A nanobody against a Bacillaceae DUF2922 protein

The surface this nanobody covers on its target, a DUF2922 domain-containing protein from Bacillaceae, comprises an exposed strand, one side of a helix and the loop that follows the helix. All structures and outcomes here are computational predictions, evaluated at the interface, and none is measured.

Target sequence: MSTRNLEMRFQNDENRTVTVRVPNPREDVTAEEISTVMDDILTHNVLSGTAHTIHTKVGARIVSRDIEDIAIP

Starting nanobody: QVQLQESGGGSVQAGGSLRLSCVASGSVGGIFRVDWYRQAPGKQRELVAGIHKLNSTDYGDFVKGRFTISRDNAKNTVYLQMDSLKPEDTAVYYCAALVEDDDDTLVFYWGHGTQVTVSS

Residues are numbered sequentially along each chain, without an antibody numbering scheme. The binder's CDR3 runs along the target strand, making backbone hydrogen bonds to Thr19 and Arg21. Its CDR1 meets the target loop at Val46 and Thr50, and its framework rests against the helix from Glu32 to His44. Each trial mutates the baseline, the best design so far, which is initially the starting nanobody.

The first trial, Asp104Glu in CDR3, leaves computed binding about level. Glutamate keeps the salt bridge to target Arg16 and the backbone hydrogen bond to Thr19, although contact with target His52 is lost, as is that of binder Glu100 with Thr50. The charge pair seems to tolerate the extra methylene, and the baseline stands.

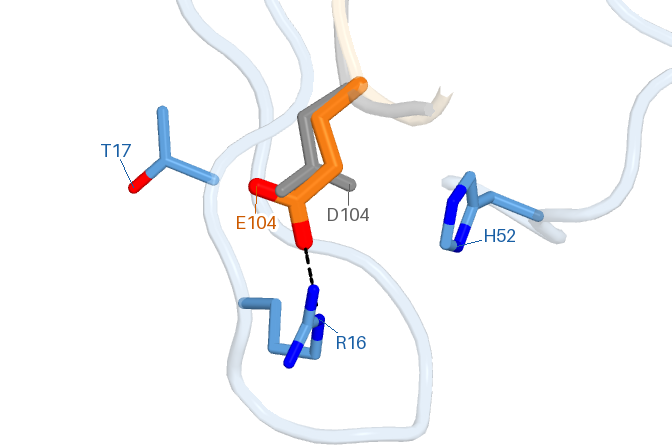
Asp104Glu with target Arg16, Thr17 and His52, showing the old side chain in gray, the new in orange and target residues in blue. Dashes in these pictures mark polar contacts in a single prediction; the text goes by what most predictions agree on, which may be fewer bonds.

Leu106Gln, also in CDR3, ranks worse. The leucine lies against target Leu47 while its backbone pairs with Thr19 and Arg21. The mutant cannot be placed on the target with confidence, so its contacts are unknown, but a polar amide is plausibly a poor partner for this nonpolar patch.

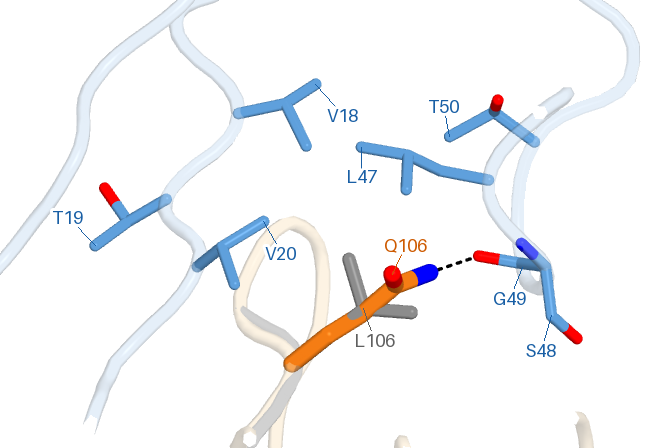
Leu106Gln with target Val18, Thr19, Val20 and Leu47.

With Thr105Tyr, computed binding goes down. This CDR3 threonine only grazes target Thr19 and Arg21, yet the tyrosine variant yields no reliable complex. A large ring may be hard to accommodate beside the paired strands, though no contacts are available to confirm this.

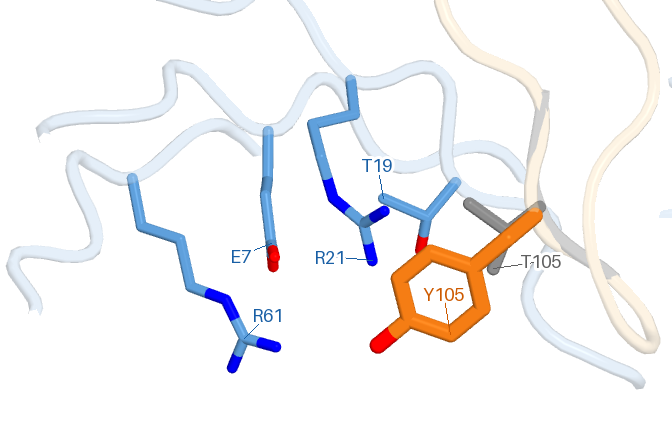
Thr105Tyr with target Glu7, Thr19, Arg21 and Arg61.

Asp35Lys, in CDR1, is inferior by the score. The aspartate makes only marginal contact with target Val46, and with lysine the docking becomes uncertain. The longer, oppositely charged side chain might disturb either the interface or the nanobody itself. The starting design remains the baseline.

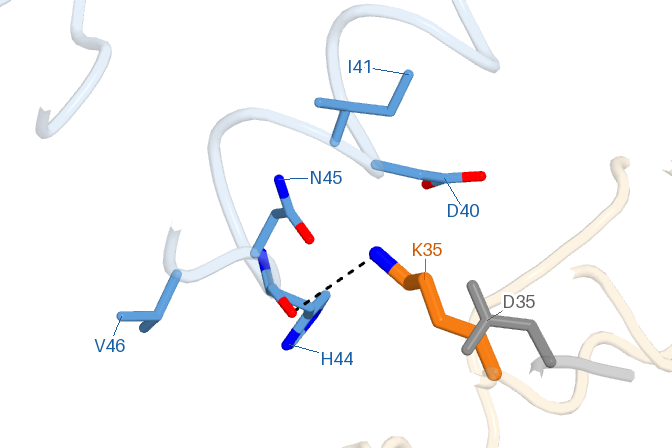
Asp35Lys with target Asp40, His44, Asn45 and Val46.

The CDR3 pair Leu106Phe + Phe108Leu ranks better and becomes the baseline. Phe106 retains target Leu47 and reaches Val18, while Leu108 keeps Val20 and exchanges Ile41 for Val22. Both preserve their backbone hydrogen bonds. Elsewhere, binder Phe32 gains target Leu47, while the Gln39 hydrogen bond to target Glu33 and the Glu100 contact with target Thr50 disappear. Moving the ring probably gives a better fit to the strand's valines, but neither mutation can be credited alone.

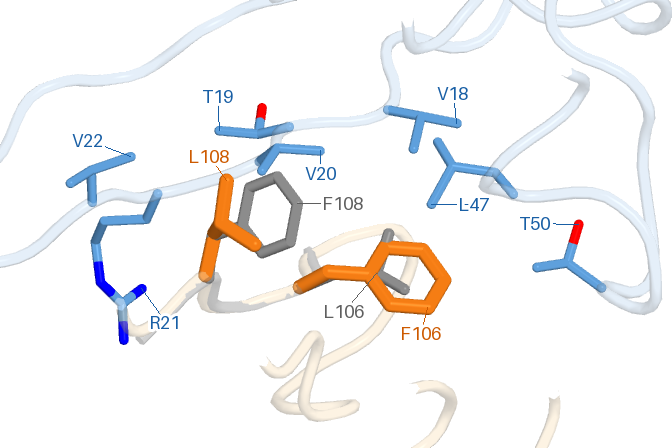
Leu106Phe + Phe108Leu with target Val18, Val20, Val22 and Leu47.

Thr105Val + Tyr109Phe makes no appreciable difference to the ranking and is not kept. Valine, similar in shape to threonine, brushes target Thr19 and Arg21 just as lightly, and at position 109 of CDR3 the ring's contact with target Pro23 loosens. Neither hydroxyl appears essential.

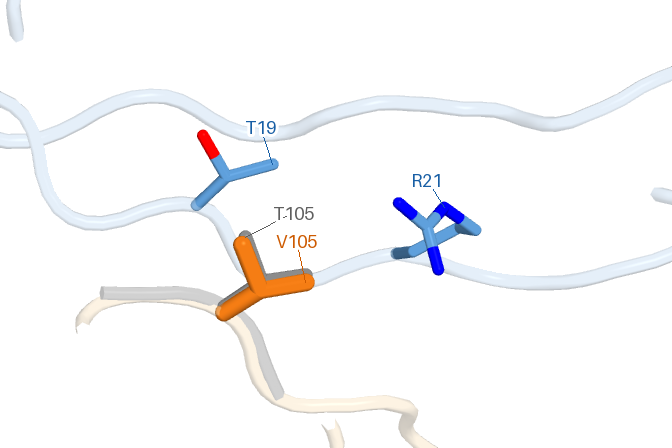
Thr105Val with target Thr19 and Arg21.

Computed binding falls sharply with Phe106Leu + Leu108Ile. The backbone pairing survives, but position 106 loses target Val18 and position 108 loses Val22. Further off, binder Phe32 leaves target Leu47, binder Leu47 stops packing against target Asp40, and binder His52 loses its hydrogen bond to the backbone of target Ser48. Hydrophobicity alone is evidently insufficient, and the missing ring, the branching of isoleucine near the backbone, or both may spoil the fit.

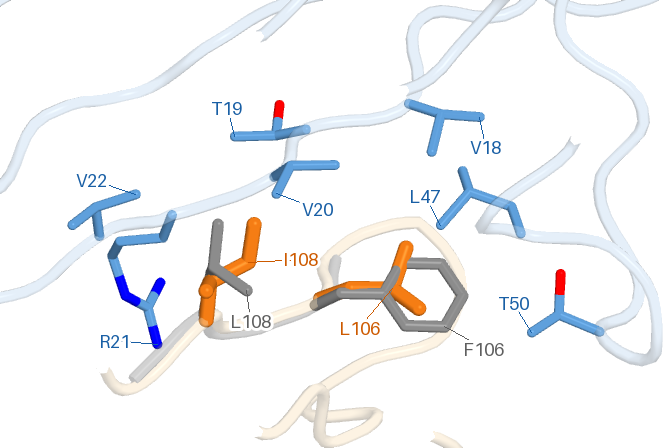
Phe106Leu + Leu108Ile with target Val18, Val20, Val22 and Leu47.

His52Met, in CDR2, ranks about even with the baseline and is set aside. The histidine's hydrogen bond to the backbone of target Ser48 gives way to glancing contact with Ser48 and Gly49, and binder Phe32 loses target Leu47. That hydrogen bond apparently contributes little.

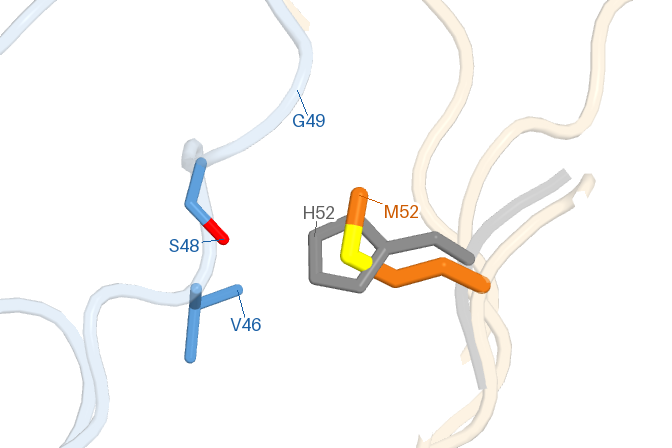
His52Met with target Val46, Ser48 and Gly49.

Arg33Val, in CDR1, lowers computed binding. The long arginine lies against target Val46, which valine hardly reaches. The backbone hydrogen bond from binder Leu47 to target Asp40 also disappears, suggesting that the effect extends to the seating of the framework on the helix.

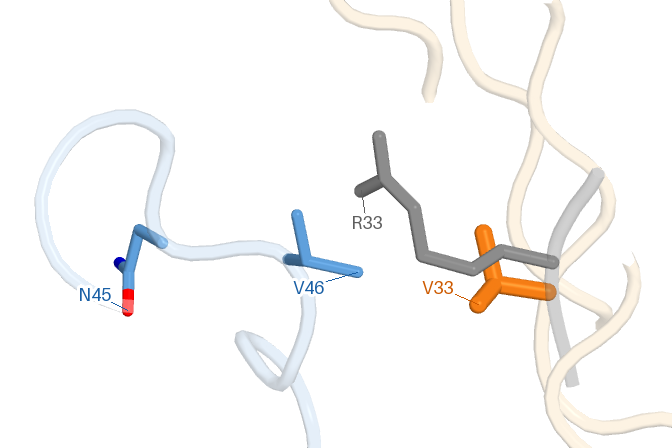
Arg33Val with target Asn45 and Val46.

His52Tyr + Leu108Asp ranks far worse. No dependable model of the complex emerges, so nothing can be said about what replaces the histidine's bond to target Ser48 or the leucine's packing against Val20 and Val22. Burying a carboxylate among valines should be costly, but the tyrosine's share of the loss is unknown.

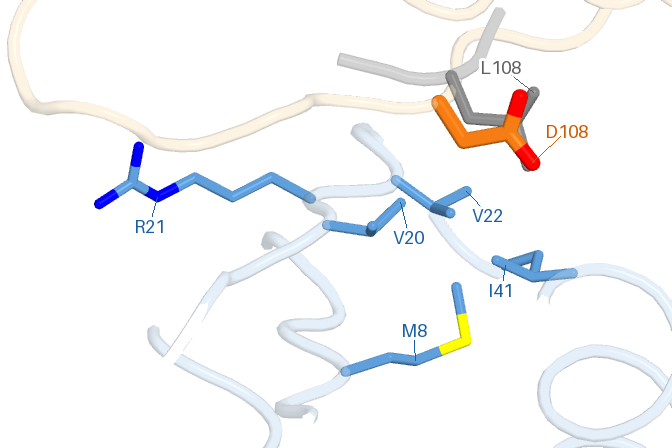
Leu108Asp with target Met8, Val20, Val22 and Ile41.

By the score, Leu108Glu + Tyr109Trp is greatly inferior. Glu108 holds the backbone hydrogen bond to target Arg21 but gives up packing against Val20 and Val22, whereas Trp109 rests on Pro23 as tyrosine does. The contacts point to the charge at 108 as the likelier cause, without isolating it.

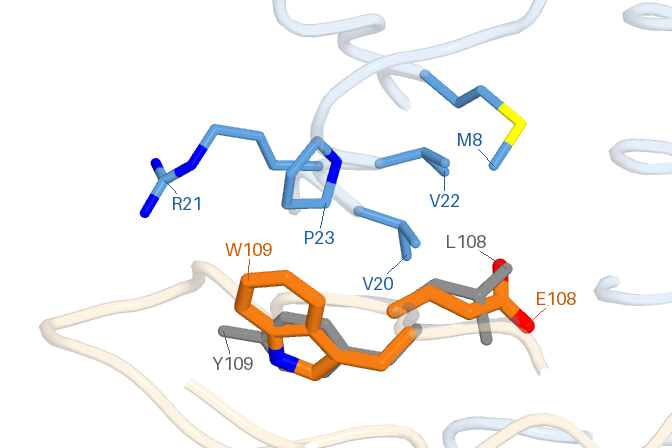
Leu108Glu + Tyr109Trp with target Val20, Arg21, Val22 and Pro23.

Phe106Tyr leaves computed binding essentially unchanged. The ring still covers target Val18 and Leu47, the backbone bonds persist, and a contact with Thr50 is added. The site seems to have room for a hydroxyl without rewarding it, so phenylalanine stays.

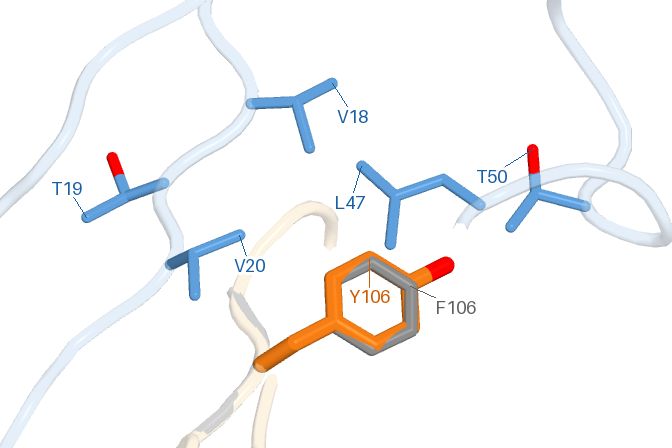
Phe106Tyr with target Val18, Leu47 and Thr50.

Under Arg33Tyr the design ranks worse. Tyrosine maintains the packing against target Val46, and binder Tyr37 gains contact with target Asp40. However, binder Leu47 loses both its hydrogen bond and its packing with Asp40, and binder Gln44 leaves target Thr36. Since valine at 33 costs the same hydrogen bond, arginine may help position the framework in a way that merely covering Val46 does not.

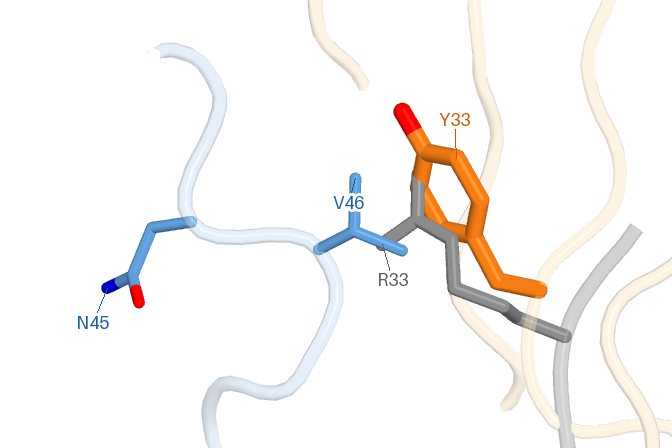
Arg33Tyr with target Asn45 and Val46.

Phe106Trp + Val107Thr is comparable to the baseline by the score and is not carried forward. Tryptophan keeps target Leu47 and the backbone pairing, and trades Val18 for Val20. Thr107 stays against Pro23 and replaces valine's packing on Arg21 with a hydrogen bond, while binder Thr105 moves into closer contact with that arginine. The gains and losses appear to balance.

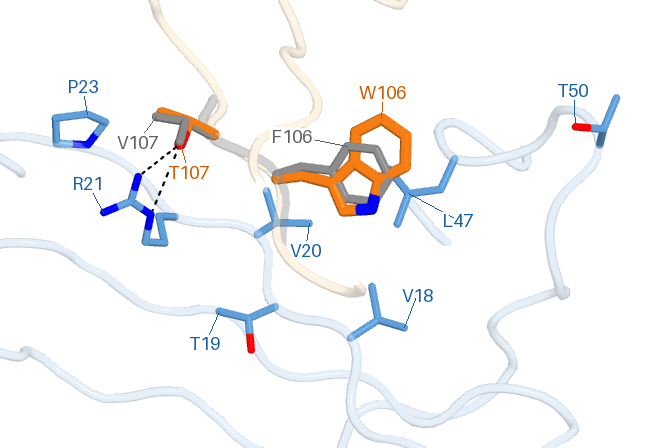
Phe106Trp + Val107Thr with target Val18, Val20, Arg21, Pro23 and Leu47.

With Asp101Glu + Asp104Tyr in CDR3, computed binding goes up, and this pair enters the baseline. Glu101 preserves the salt bridge to target Arg21. Tyr104 keeps the backbone bond to Thr19, gives up contact with Val18, and lies against Arg16 where aspartate formed a salt bridge. Binder His52 loses its bond to target Ser48. An aromatic face can pair well with arginine at less cost in shed water than a carboxylate, though the longer reach of Glu101 may also contribute.

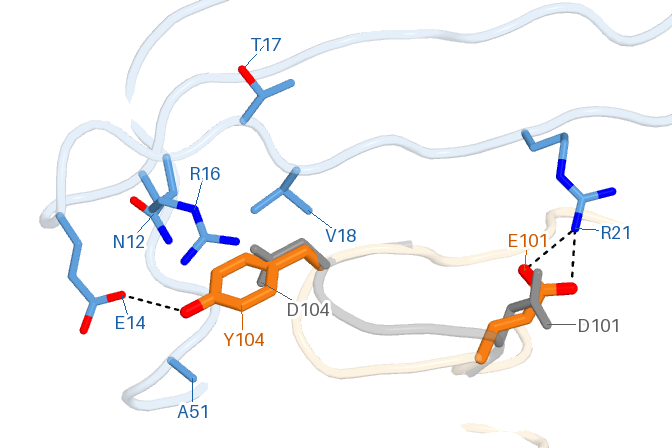
Asp101Glu + Asp104Tyr with target Arg16, Thr17, Val18 and Arg21.

Asp35Asn + Leu108Gln proves inferior by the score. Asparagine is as peripheral to target Val46 as aspartate, while Gln108 retains the backbone bond to Arg21 and loses the packing against Val20 and Val22. Position 108 seems to disfavor polar groups even without a charge, although an effect of Asn35 cannot be excluded.

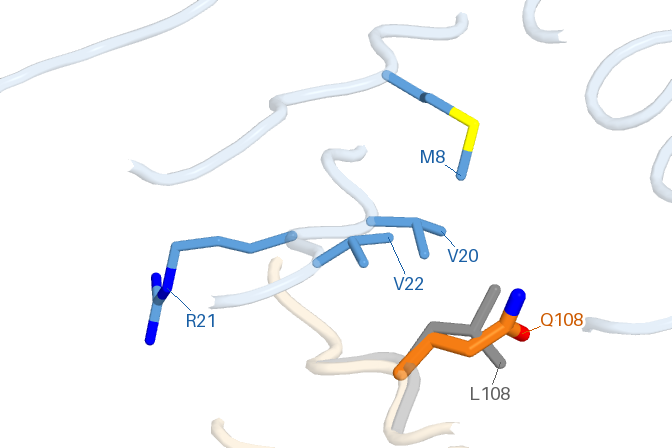
Leu108Gln with target Met8, Val20, Arg21 and Val22.

His52Phe ranks better and is adopted into the baseline. The histidine by now only skims target Ser48, whereas phenylalanine packs against both Ser48 and Val46. Binder Gln44 gains packing and a hydrogen bond with target Glu32, and binder Asp58 forms a hydrogen bond to target His44. A rigid nonpolar ring probably covers this loop more fully than histidine or the flexible methionine tried earlier.

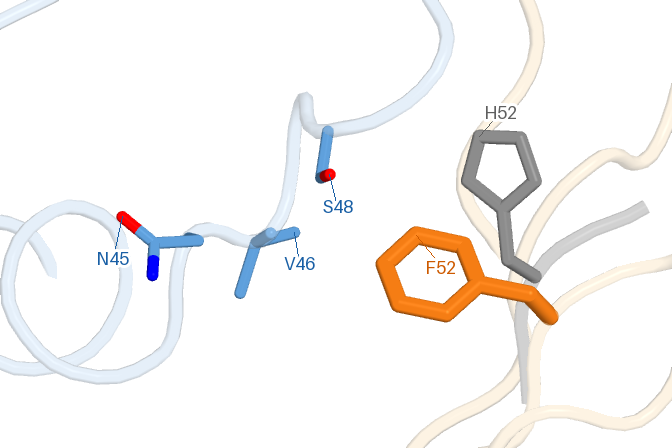
His52Phe with target Asn45, Val46 and Ser48.

For Tyr104Glu + Thr105Glu, computed binding goes down, and the baseline is retained. In the current model Tyr104 hydrogen-bonds to target Arg16 and packs against it and target His52. Glu104 loses His52, touches Val18 and forms a salt bridge to Arg16, as does binder Asp103, while Glu105 stays marginal to Thr19. Hydrogen bonds from binder Gln44, Asp58 and Asp103 to target Glu32, His44 and His52, respectively, are lost. The salt bridges apparently fail to compensate, perhaps because acids crowd the loop.

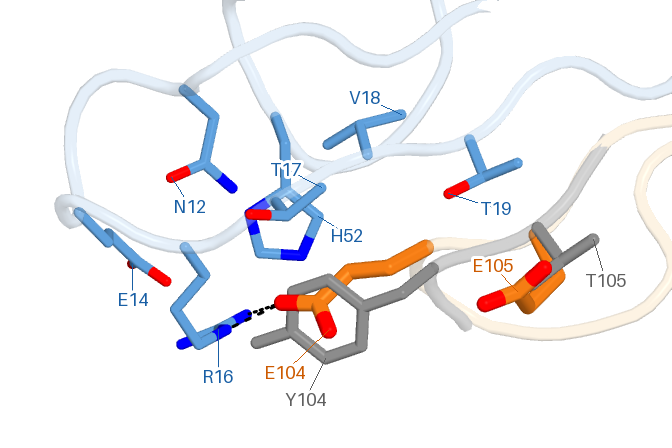
Tyr104Glu + Thr105Glu with target Arg16, Val18, Thr19 and His52.

The best design overall carries His52Phe + Asp101Glu + Asp104Tyr + Leu106Phe + Phe108Leu. It ranks far better than the starting nanobody, and its interface is predicted with confidence.

Final nanobody: QVQLQESGGGSVQAGGSLRLSCVASGSVGGIFRVDWYRQAPGKQRELVAGIFKLNSTDYGDFVKGRFTISRDNAKNTVYLQMDSLKPEDTAVYYCAALVEEDDYTFVLYWGHGTQVTVSS

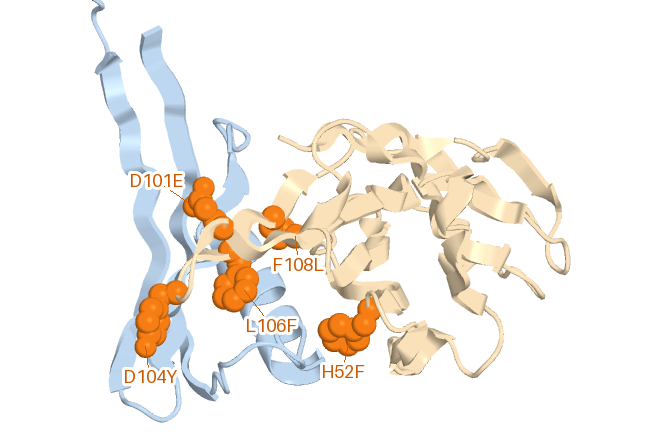
The final complex, with the target in pale blue, the binder in pale orange and side chains that differ from the start as orange spheres.

For this target, the predictions favor a CDR3 whose backbone pairs with Thr19 and Arg21 through binder positions 104, 106 and 108, with nonpolar side chains covering the adjacent surface. Position 106 suits an aromatic ring against target Val18 and Leu47, with tyrosine serving about as well as phenylalanine. Position 108 suits leucine against target Val20 and Val22. Tyr104 at target Arg16, together with Glu101 at target Arg21, is preferred to two aspartates. On the target loop around Val46, the predictions favor phenylalanine at binder position 52 and arginine at 33, with the framework held against Asp40 and His44 of the target helix.

The choices to avoid, by the same predictions, are glutamine at binder position 106, tyrosine at 105, lysine at 35, and valine or tyrosine at 33. Polar or acidic residues at 108, leucine at 106 with isoleucine at 108, and glutamates at both 104 and 105 are also disfavored, although that evidence comes only from paired mutations.